# Mutating an antibody Fv against a Nocardia DUF6283 family protein

The target is a DUF6283 family protein from Nocardia: MTAPQHPHCDDPAEPIESVRHRKFPCAECPWRRDTAPGQFSQDRFDYLAATTGSPGQEVWLDAPLFACHKSPEGHEEACAGWLATVGYYHLGVRLAVHSKRLDPAALEAGPDWPELHTSYSDMVEAKAHRPETP

The starting Fv, numbered sequentially along each chain: VH: QVQLQQSGDDLVKPGASVKLSCKASGYTFTDPSMDWIKQRPGQGLEWIGRIMILLEYVYYNEIFKGKATLTVDISSSTAYIQLSSLSSEDSAVYFCARKDLIPTYFVYWGQGTSVTVSS VL: DIQMTQSPASLSASVGETVTITCRTSGDIGKSLAWYQQKQGKSPQLLVYNADKLLDGVPSRFSGSGSVTQYTLKISSLQPEDFGNYYCQHQDKTSMTFGGGTKVEIK

The two are predicted to dock like this:
Amino acid sequence: MTAPQHPHCDDPAEPIESVRHRKFPCAECPWRRDTAPGQFSQDRFDYLAATTGSPGQEVWLDAPLFACHKSPEGHEEACAGWLATVGYYHLGVRLAVHSKRLDPAALEAGPDWPELHTSYSDMVEAKAHRPETP
Amino acid sequence: QVQLQQSGDDLVKPGASVKLSCKASGYTFTDPSMDWIKQRPGQGLEWIGRIMILLEYVYYNEIFKGKATLTVDISSSTAYIQLSSLSSEDSAVYFCARKDLIPTYFVYWGQGTSVTVSS
Amino acid sequence: DIQMTQSPASLSASVGETVTITCRTSGDIGKSLAWYQQKQGKSPQLLVYNADKLLDGVPSRFSGSGSVTQYTLKISSLQPEDFGNYYCQHQDKTSMTFGGGTKVEIK
């Protein structure tokens, strides 16, 4: 018993990789309103700004995903809070939903979730380390 | 200020179709979804479905599959529900409503559109 | 699928009284429950979310409580504007269910 063939070999189907992502905002997630400020530097947020689009200013297919900082290097998982708040302004995320590599439910906050910041700028203002106010 | 303005009431014949509209203003329409809810006279609230606008993905309550079709026109910031093969059980007020992210419940509602199906 | 049983179906009360409305669920919903008020001829308005959190701008005479499968809405010191219909609502990410409603009438 043998597999059916193209001319003398099988070309395997292109694998469709599911987007790795968290299912719930982790306890230290900066998207949660209830997490402490100062866990992320402004420089880190400046670097991560490339992950996040806005209406009419979506980020392109190959823009990075906002990964959970507890993810192992090389096994990054998209942050659940990021997906549920602004993920749909990332064209790669939309493509992943259309190609069934990401469940569209990942783009909605669950009713049992803590409250989230609603924009990247609001999150950064609340969470980035800053000097004590005079 | 967030507003959801629904189309005017309709009187329709059994077997016909109707398309109701919900025009949004005061926020970014594509962010991210719109829900529709049915209320028969003197009765409670029944969820019809949700359209995730930028995804063009629709979650339907199973009992409304085949009855309701949810669509959007992003350029006019308008959501639509089309009801087909109307019968007396479709006589109801139809609301559009928007979940807020905080809280993730229906904070904003349209005023409702009454559909009456009569012979 | 979670079934929602709201009681009583109606009640009569006078201005100044305290009333309690109950919503029972067929399974544990983890406080994923909201309460809405609907006055005659109007759309519903959110009062309480996540079982016990009051929406900003809602009078403090409204309070929610409960856990697991039993949830209550309490209206202390009823005012004339509080008469109307009340609905509990449960949702998950992709679907939702409303209770049958409670009509609160002036005695």
């Amino acid at each position: 018993m043998t597999a059916p063939q193209h001319p003398h070999c099988d070309d395997p189907a292109e694998p469709i990789e599911s987007v790795r992502h968290r299912k719930f905002p982790c306890a230290e997630c900066p998207w949660r309103r209830d997490t402490a400020p100062g866990q992320f530097s402004q420089d880190r947020f400046d670097y991560l700004a490339a992950t996040t689009g806005s209406p009419g200013q979506e980020v392109w297919l190959d823009a990075p995903l906002f990964a959970c900082h507890k993810s192992p290097e090389g096994h990054e998982e998209a942050c659940a809070g990021w997906l549920a708040t602004v993920g749909y302004y990332h064209l790669g995320v939309r493509l992943a939903v259309h190609s069934k590599r990401l469940d569209p439910a990942a783009l909605e906050a669950g009713p049992d979730w803590p409250e989230l910041h609603t924009s990247y700028s609001d999150m950064v203002e609340a969470k980035a380390h800053r000097p004590e106010t005079p | 200020q967030v507003q959801l303005q629904q189309s005017g009431d309709d009187l329709v014949k059994p077997g016909a179709s109707v398309k109701l509209s919900c025009k949004a203003s005061g926020y970014t329409f594509t962010d991210p979804s719109m829900d529709w809810i049915k209320q028969r006279p003197g009765q409670g609230l029944e969820w019809i479905g949700r359209i995730m606008i930028l995804l063009e993905y629709v979650y339907y309550n199973e009992i409304f599959k085949g009855k309701a079709t949810l669509t959007v026109d992003i350029s006019s910031s308008t959501a639509y529900i089309q009801l087909s093969s109307l019968s007396s059980e479709d006589s109801a007020v139809y609301f559009c409503a928007r979940k807020d992210l905080i809280p993730t419940y229906f904070v904003y509602w349209g005023q409702g559109t009454s559909v009456t199906v009569s012979s | 699928d979670i079934q929602m049983t709201q009681s009583p179906a109606s009640l009569s009360a006078s201005v100044g009284e305290t009333v309690t409305i109950t919503c029972r669920t067929s399974g544990d919903i983890g406080k994923s429950l909201a309460w809405y008020q609907q006055k005659q001829g109007k759309s519903p308005q959110l009062l309480v979310y996540n079982a016990d959190k009051l929406l900003d701008g809602v009078p403090s005479r409204f309070s929610g409580s409960g856990s697991v499968t039993q949830y209550t809405l309490k209206i202390s010191s009823l005012q004339p504007e509080d008469f109307g219909n009340y609905y509990c609502q449960h949702q998950d990410k992709t679907s939702m269910t409303f209770g049958g409603g409670t009509k609160v009438e002036i005695k």

All structures and mutation effects here are computed predictions, not measurements.

## 1. Heavy-chain p.Leu54Ile and p.Lys99Pro

Heavy-chain Leu54, in CDR-H2, rests against target Tyr89 and Arg94, while Lys99, in CDR-H3, forms a salt bridge with target Glu108. Together, the substitutions reduce predicted affinity relative to the starting design, which remains the running best. No reliable pose emerges. Proline cannot keep the salt bridge, but either mutation could be responsible.

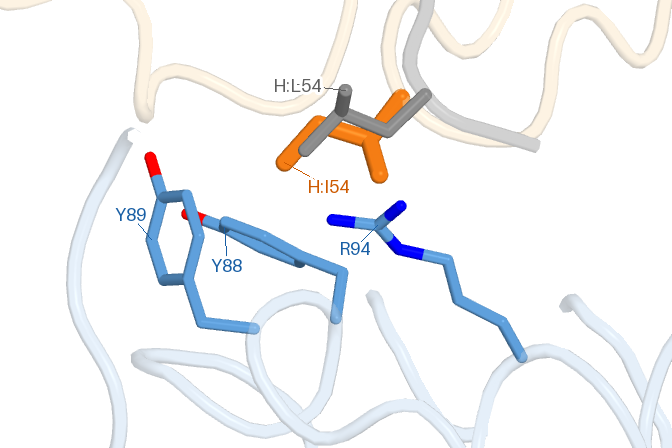
Heavy-chain p.Leu54Ile overlaid on the earlier pose, with the old side chain gray, the new orange, and target Tyr88, Tyr89 and Arg94 blue. Dashes in these pictures mark polar contacts in a single prediction; the text follows the consensus of the predictions, so the two can differ.

## 2. Heavy-chain p.Leu55Tyr

Leu55, in CDR-H2, nestles among target Arg94, Val97 and Leu107, all in helices. The p.Leu55Tyr form is predicted to grip far less tightly and is dropped. Its placement is uncertain, but this largely nonpolar patch may lack room for an aromatic ring.

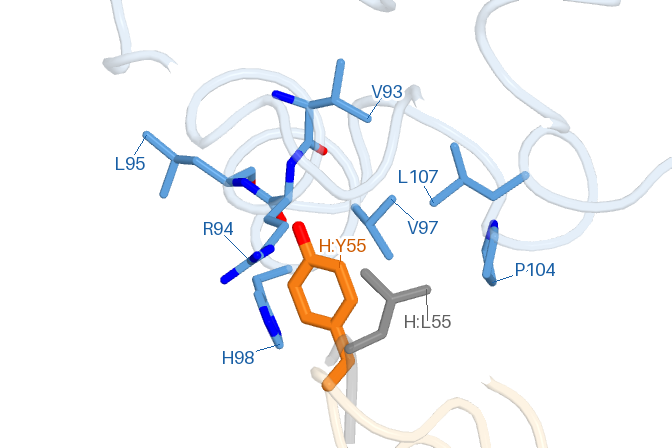
Heavy-chain p.Leu55Tyr overlaid on the earlier pose, near target Arg94, Val97 and Leu107.

## 3. Heavy-chain p.Leu54Ser and p.Tyr59Gly

In CDR-H2, Leu54 touches target Tyr89 and Arg94, while Tyr59 meets target Pro104 and hydrogen-bonds to the Ala105 backbone. This variant is expected to associate less readily than the running best. Its contacts are unresolved, though both mutations remove packing surface, a plausible cost.

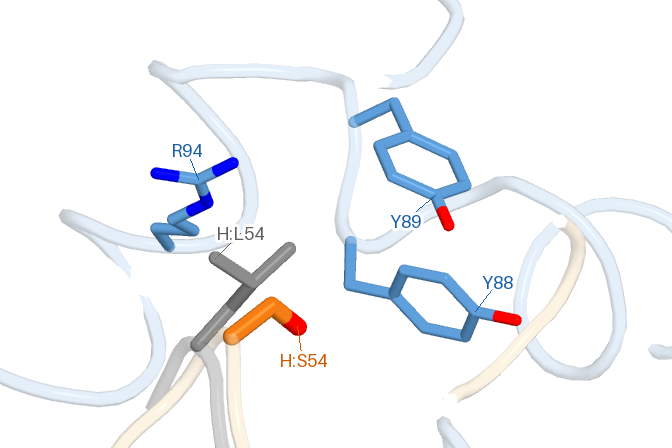
Heavy-chain p.Leu54Ser overlaid on the earlier pose, near target Tyr88, Tyr89 and Arg94.

## 4. Heavy-chain p.Met52Tyr

Met52, in CDR-H2, lies against target Glu108. What p.Met52Tyr does is sharply reduce predicted binding, so methionine stays. No dependable pose shows why, but a rigid ring may fit poorly where flexible methionine can bend around the glutamate.

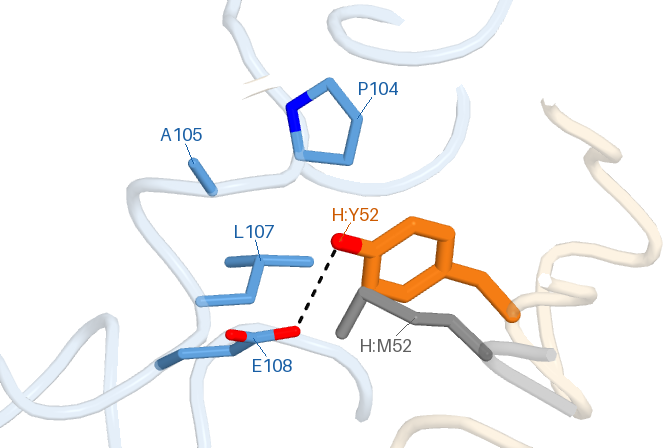
Heavy-chain p.Met52Tyr with target Pro104, Ala105, Leu107 and Glu108.

## 5. Heavy-chain p.Asp31Glu

Asp31, in CDR-H1, hydrogen-bonds to target Tyr88. Variant p.Asp31Glu is predicted to be affinity-enhancing and becomes the running best. The glutamate packs against target Tyr89 in place of that bond. Its extra methylene probably lets it reach the neighboring ring while keeping the negative charge.

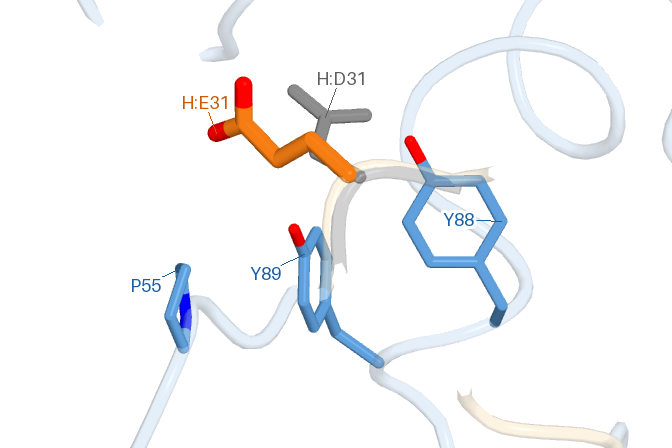
Heavy-chain p.Asp31Glu with target Pro55, Tyr88 and Tyr89.

## 6. Heavy-chain p.Leu54Asp

Heavy-chain Leu54 now touches target Tyr88 as well as Tyr89 and Arg94. Where p.Leu54Asp is made, computed affinity falls steeply, so leucine is kept. The variant cannot be placed reliably. Burying a carboxylate beside two aromatic rings may cost more in lost hydration than the nearby arginine repays.

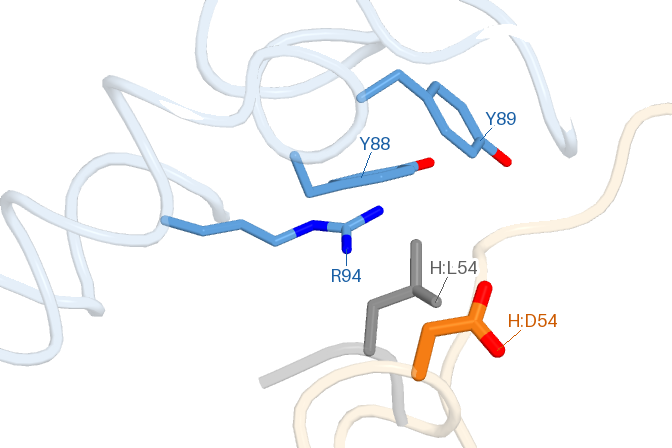
Heavy-chain p.Leu54Asp overlaid on the earlier pose, near target Tyr88, Tyr89 and Arg94.

## 7. Heavy-chain p.Glu31Leu

Heavy-chain Glu31 leans on target Tyr89. The p.Glu31Leu substitution greatly reduces predicted affinity and is discarded. The new contacts are unknown, but since both acidic residues fare better, this position may favor charge or polarity over nonpolar surface alone.

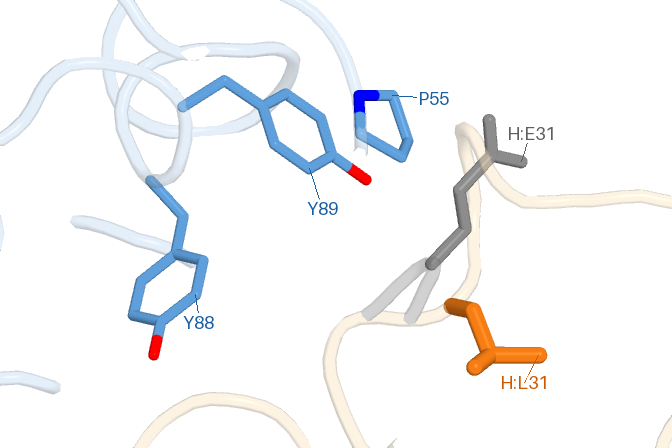
Heavy-chain p.Glu31Leu with target Pro55, Tyr88 and Tyr89.

## 8. Heavy-chain p.Leu54Val

Heavy-chain Leu54 spans target Tyr88, Tyr89 and Arg94. The p.Leu54Val form is modelled as gripping much less tightly than the running best, with no trustworthy pose. Valine is also hydrophobic, but it is shorter and branches nearer the backbone, which suggests that leucine's particular shape matters.

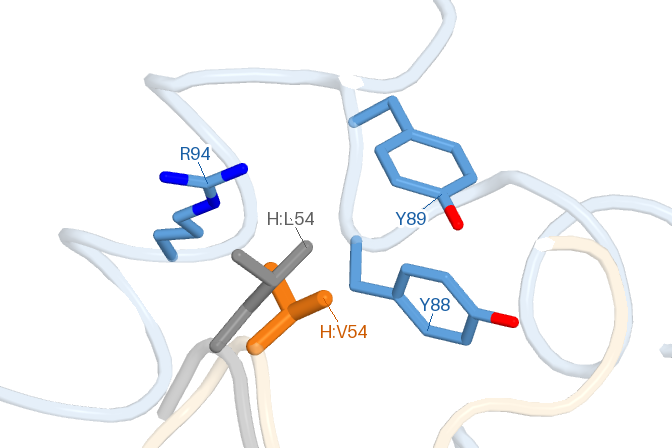
Heavy-chain p.Leu54Val with target Tyr88, Tyr89 and Arg94.

## 9. Light-chain p.Tyr49Trp and p.Lys93Trp

Light-chain Tyr49, in the framework, grazes target Glu115. Lys93, in CDR-L3, runs along target Ala105, Glu108, Ala109, Gly110 and Trp113, hydrogen-bonding to the Glu108 backbone. The variant is predicted to associate far less readily than the running best. Its pose is unsettled. Tryptophan may be too broad for lysine's path, though the framework mutation could also contribute.

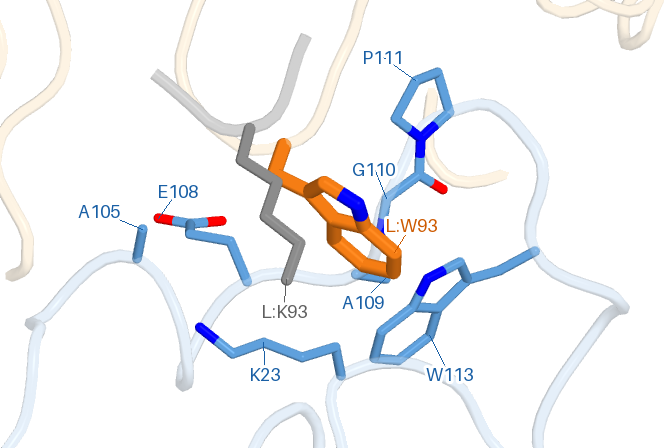
Light-chain p.Lys93Trp overlaid on the earlier pose, near target Ala105, Glu108, Gly110 and Trp113.

## 10. Heavy-chain p.Leu54Val and light-chain p.Lys93Tyr

Heavy-chain Leu54 contacts target Tyr88, Tyr89 and Arg94, and light-chain Lys93 follows the target loop around Glu108. What this pair does is cut predicted binding severely, and neither mutation is kept. No credible pose results. Because p.Leu54Val is already very costly alone, the tyrosine's own effect cannot be judged.

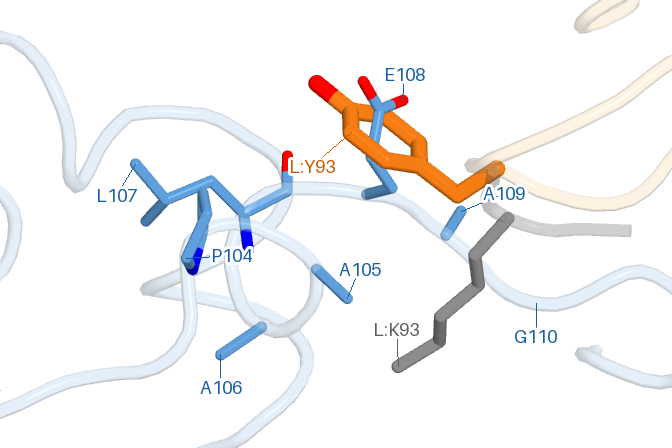
Light-chain p.Lys93Tyr overlaid on the earlier pose, near target Ala105, Glu108, Ala109 and Gly110.

## 11. Heavy-chain p.Thr28Leu

Thr28, in CDR-H1, sits against target Pro55. Variant p.Thr28Leu is predicted to be strongly affinity-lowering and is set aside. Its geometry is uncertain. A small polar residue may suit this spot, but that modest contact does not explain so large a loss.

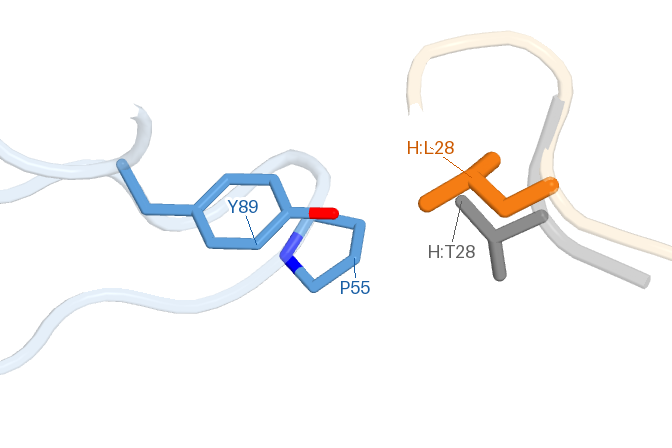
Heavy-chain p.Thr28Leu with target Pro55 and Tyr89.

## 12. Heavy-chain p.Leu55Gly and p.Thr104Leu

Heavy-chain Leu55 covers target Arg94, Val97 and Leu107, while Thr104, in CDR-H3, only brushes target Ala109. Where both mutations are made, modelled affinity drops far below that of the running best. No firm pose is found. Glycine presumably leaves the nonpolar patch unfilled, although the two effects cannot be separated.

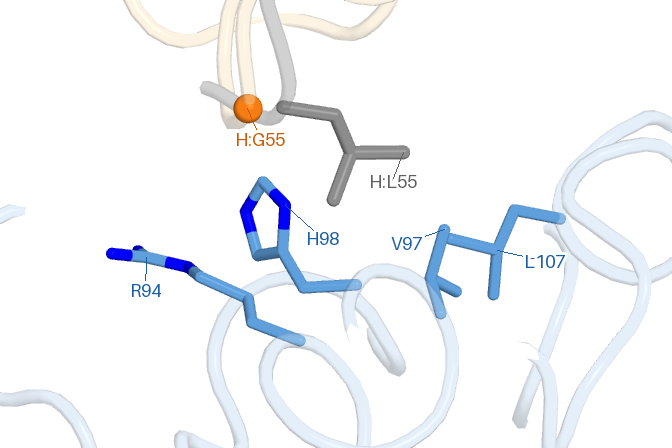
Heavy-chain p.Leu55Gly overlaid on the earlier pose, near target Arg94, Val97, His98 and Leu107.

## 13. Heavy-chain p.Tyr59Leu and p.Leu101Phe

Heavy-chain Tyr59 touches target Pro104 and bonds to the Ala105 backbone. Leu101, in CDR-H3, skims target Ala84, Thr85 and Ala109. The substitutions reduce predicted affinity and are not carried forward.

Heavy-chain Phe101 packs against target Thr85, Leu116 and Thr118, and heavy-chain Leu55 gains a backbone hydrogen bond to target His98. However, heavy-chain Leu59 makes no lasting contact, heavy-chain Thr28 leaves target Pro55, and light-chain Lys93 loses packing against target Glu108 and Gly110. These scattered losses seem to outweigh the gains.

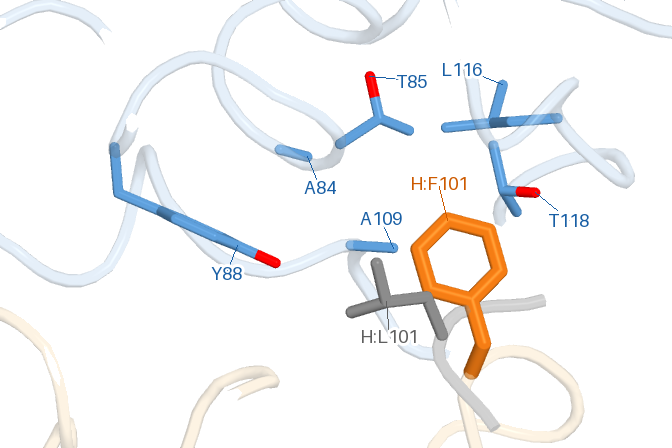
Heavy-chain p.Leu101Phe with target Thr85, Leu116 and Thr118.

## 14. Heavy-chain p.Ile102Val and p.Pro103Ile

In CDR-H3, Ile102 contacts target Glu115, Leu116 and Thr118, while its neighbor Pro103 has no consistent partner. The doubly mutated form is predicted to grip more tightly and becomes the running best, retaining heavy-chain p.Asp31Glu.

Heavy-chain Val102 meets target Arg33 and Glu115, and heavy-chain Ile103 just reaches that glutamate. Target Glu108 gains packing from heavy-chain Pro32 and loses it from light-chain Lys93. Removing proline's backbone constraint while trimming the adjacent side chain may let the loop settle better, but neither mutation is tested alone.

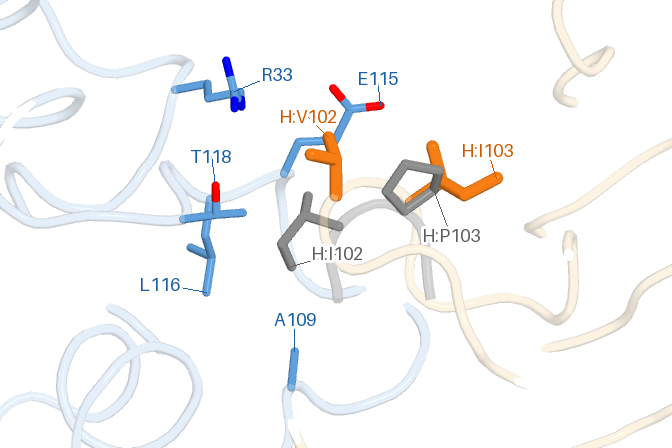
Heavy-chain p.Ile102Val and p.Pro103Ile with target Arg33, Glu115, Leu116 and Thr118.

## 15. Heavy-chain p.Thr104Arg

Heavy-chain Thr104 now lightly touches target Ala109 and Gly110. The p.Thr104Arg variant is expected to associate more readily than the running best and replaces it.

The arginine packs against target Ala109 and hydrogen-bonds to the backbones of Trp113 and Pro114. Its length likely brings the guanidinium group to loop carbonyls that threonine cannot reach. Light-chain Lys93 regains its packing against target Glu108, and light-chain Thr94 picks up target Ala105. Meanwhile, heavy-chain Glu31 loses packing against target Tyr88 and Tyr89, as does heavy-chain Pro32 against target Glu108.

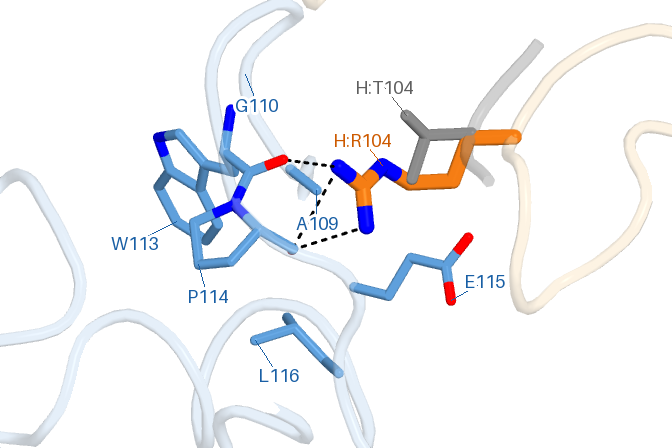
Heavy-chain p.Thr104Arg with target Ala109, Trp113 and Pro114.

## The overall best design

Variant 15 carries heavy-chain p.Asp31Glu, p.Ile102Val, p.Pro103Ile and p.Thr104Arg. It is predicted to bind far better than the starting Fv, through a confidently modelled interface.

Its sequence: VH: QVQLQQSGDDLVKPGASVKLSCKASGYTFTEPSMDWIKQRPGQGLEWIGRIMILLEYVYYNEIFKGKATLTVDISSSTAYIQLSSLSSEDSAVYFCARKDLVIRYFVYWGQGTSVTVSS VL: DIQMTQSPASLSASVGETVTITCRTSGDIGKSLAWYQQKQGKSPQLLVYNADKLLDGVPSRFSGSGSVTQYTLKISSLQPEDFGNYYCQHQDKTSMTFGGGTKVEIK

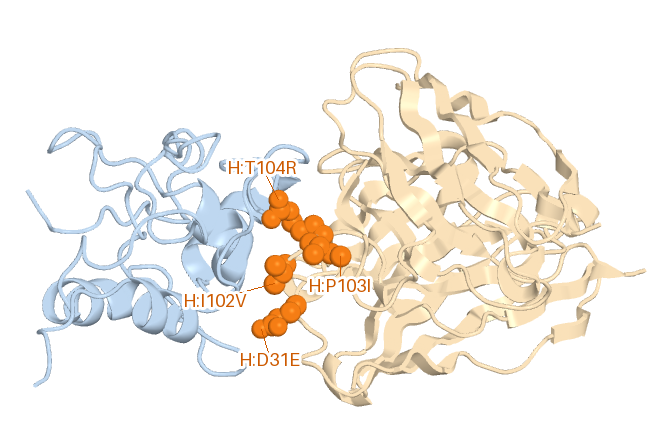
The whole final complex, with the target pale blue, the binder pale orange and the mutated side chains as orange spheres.

## What this target wants from a binder

Against the target's helices, the predictions favor leucine at heavy-chain positions 54 and 55, covering target Tyr88, Tyr89, Arg94 and Leu107. Around target Glu108, they support keeping flexible heavy-chain Met52 beside the salt bridge from heavy-chain Arg50. In CDR-H1, they prefer small, polar Thr28 and acidic Glu31, although the final contacts do not explain the latter.

The target's backbone appears to reward long hydrogen-bond donors, most clearly heavy-chain Arg104. Light-chain Lys93 and heavy-chain Tyr59 play similar roles, though they are only mutated alongside other residues. Near target Arg33 and Glu115, aliphatic heavy-chain Val102 and Ile103 are favored as a pair.

On the heavy chain, the predictions argue against tyrosine at 52 or 55, a shorter or acidic side chain at 54, and leucine at 28 or 31. More tentatively, they disfavor aromatic residues at light-chain position 93.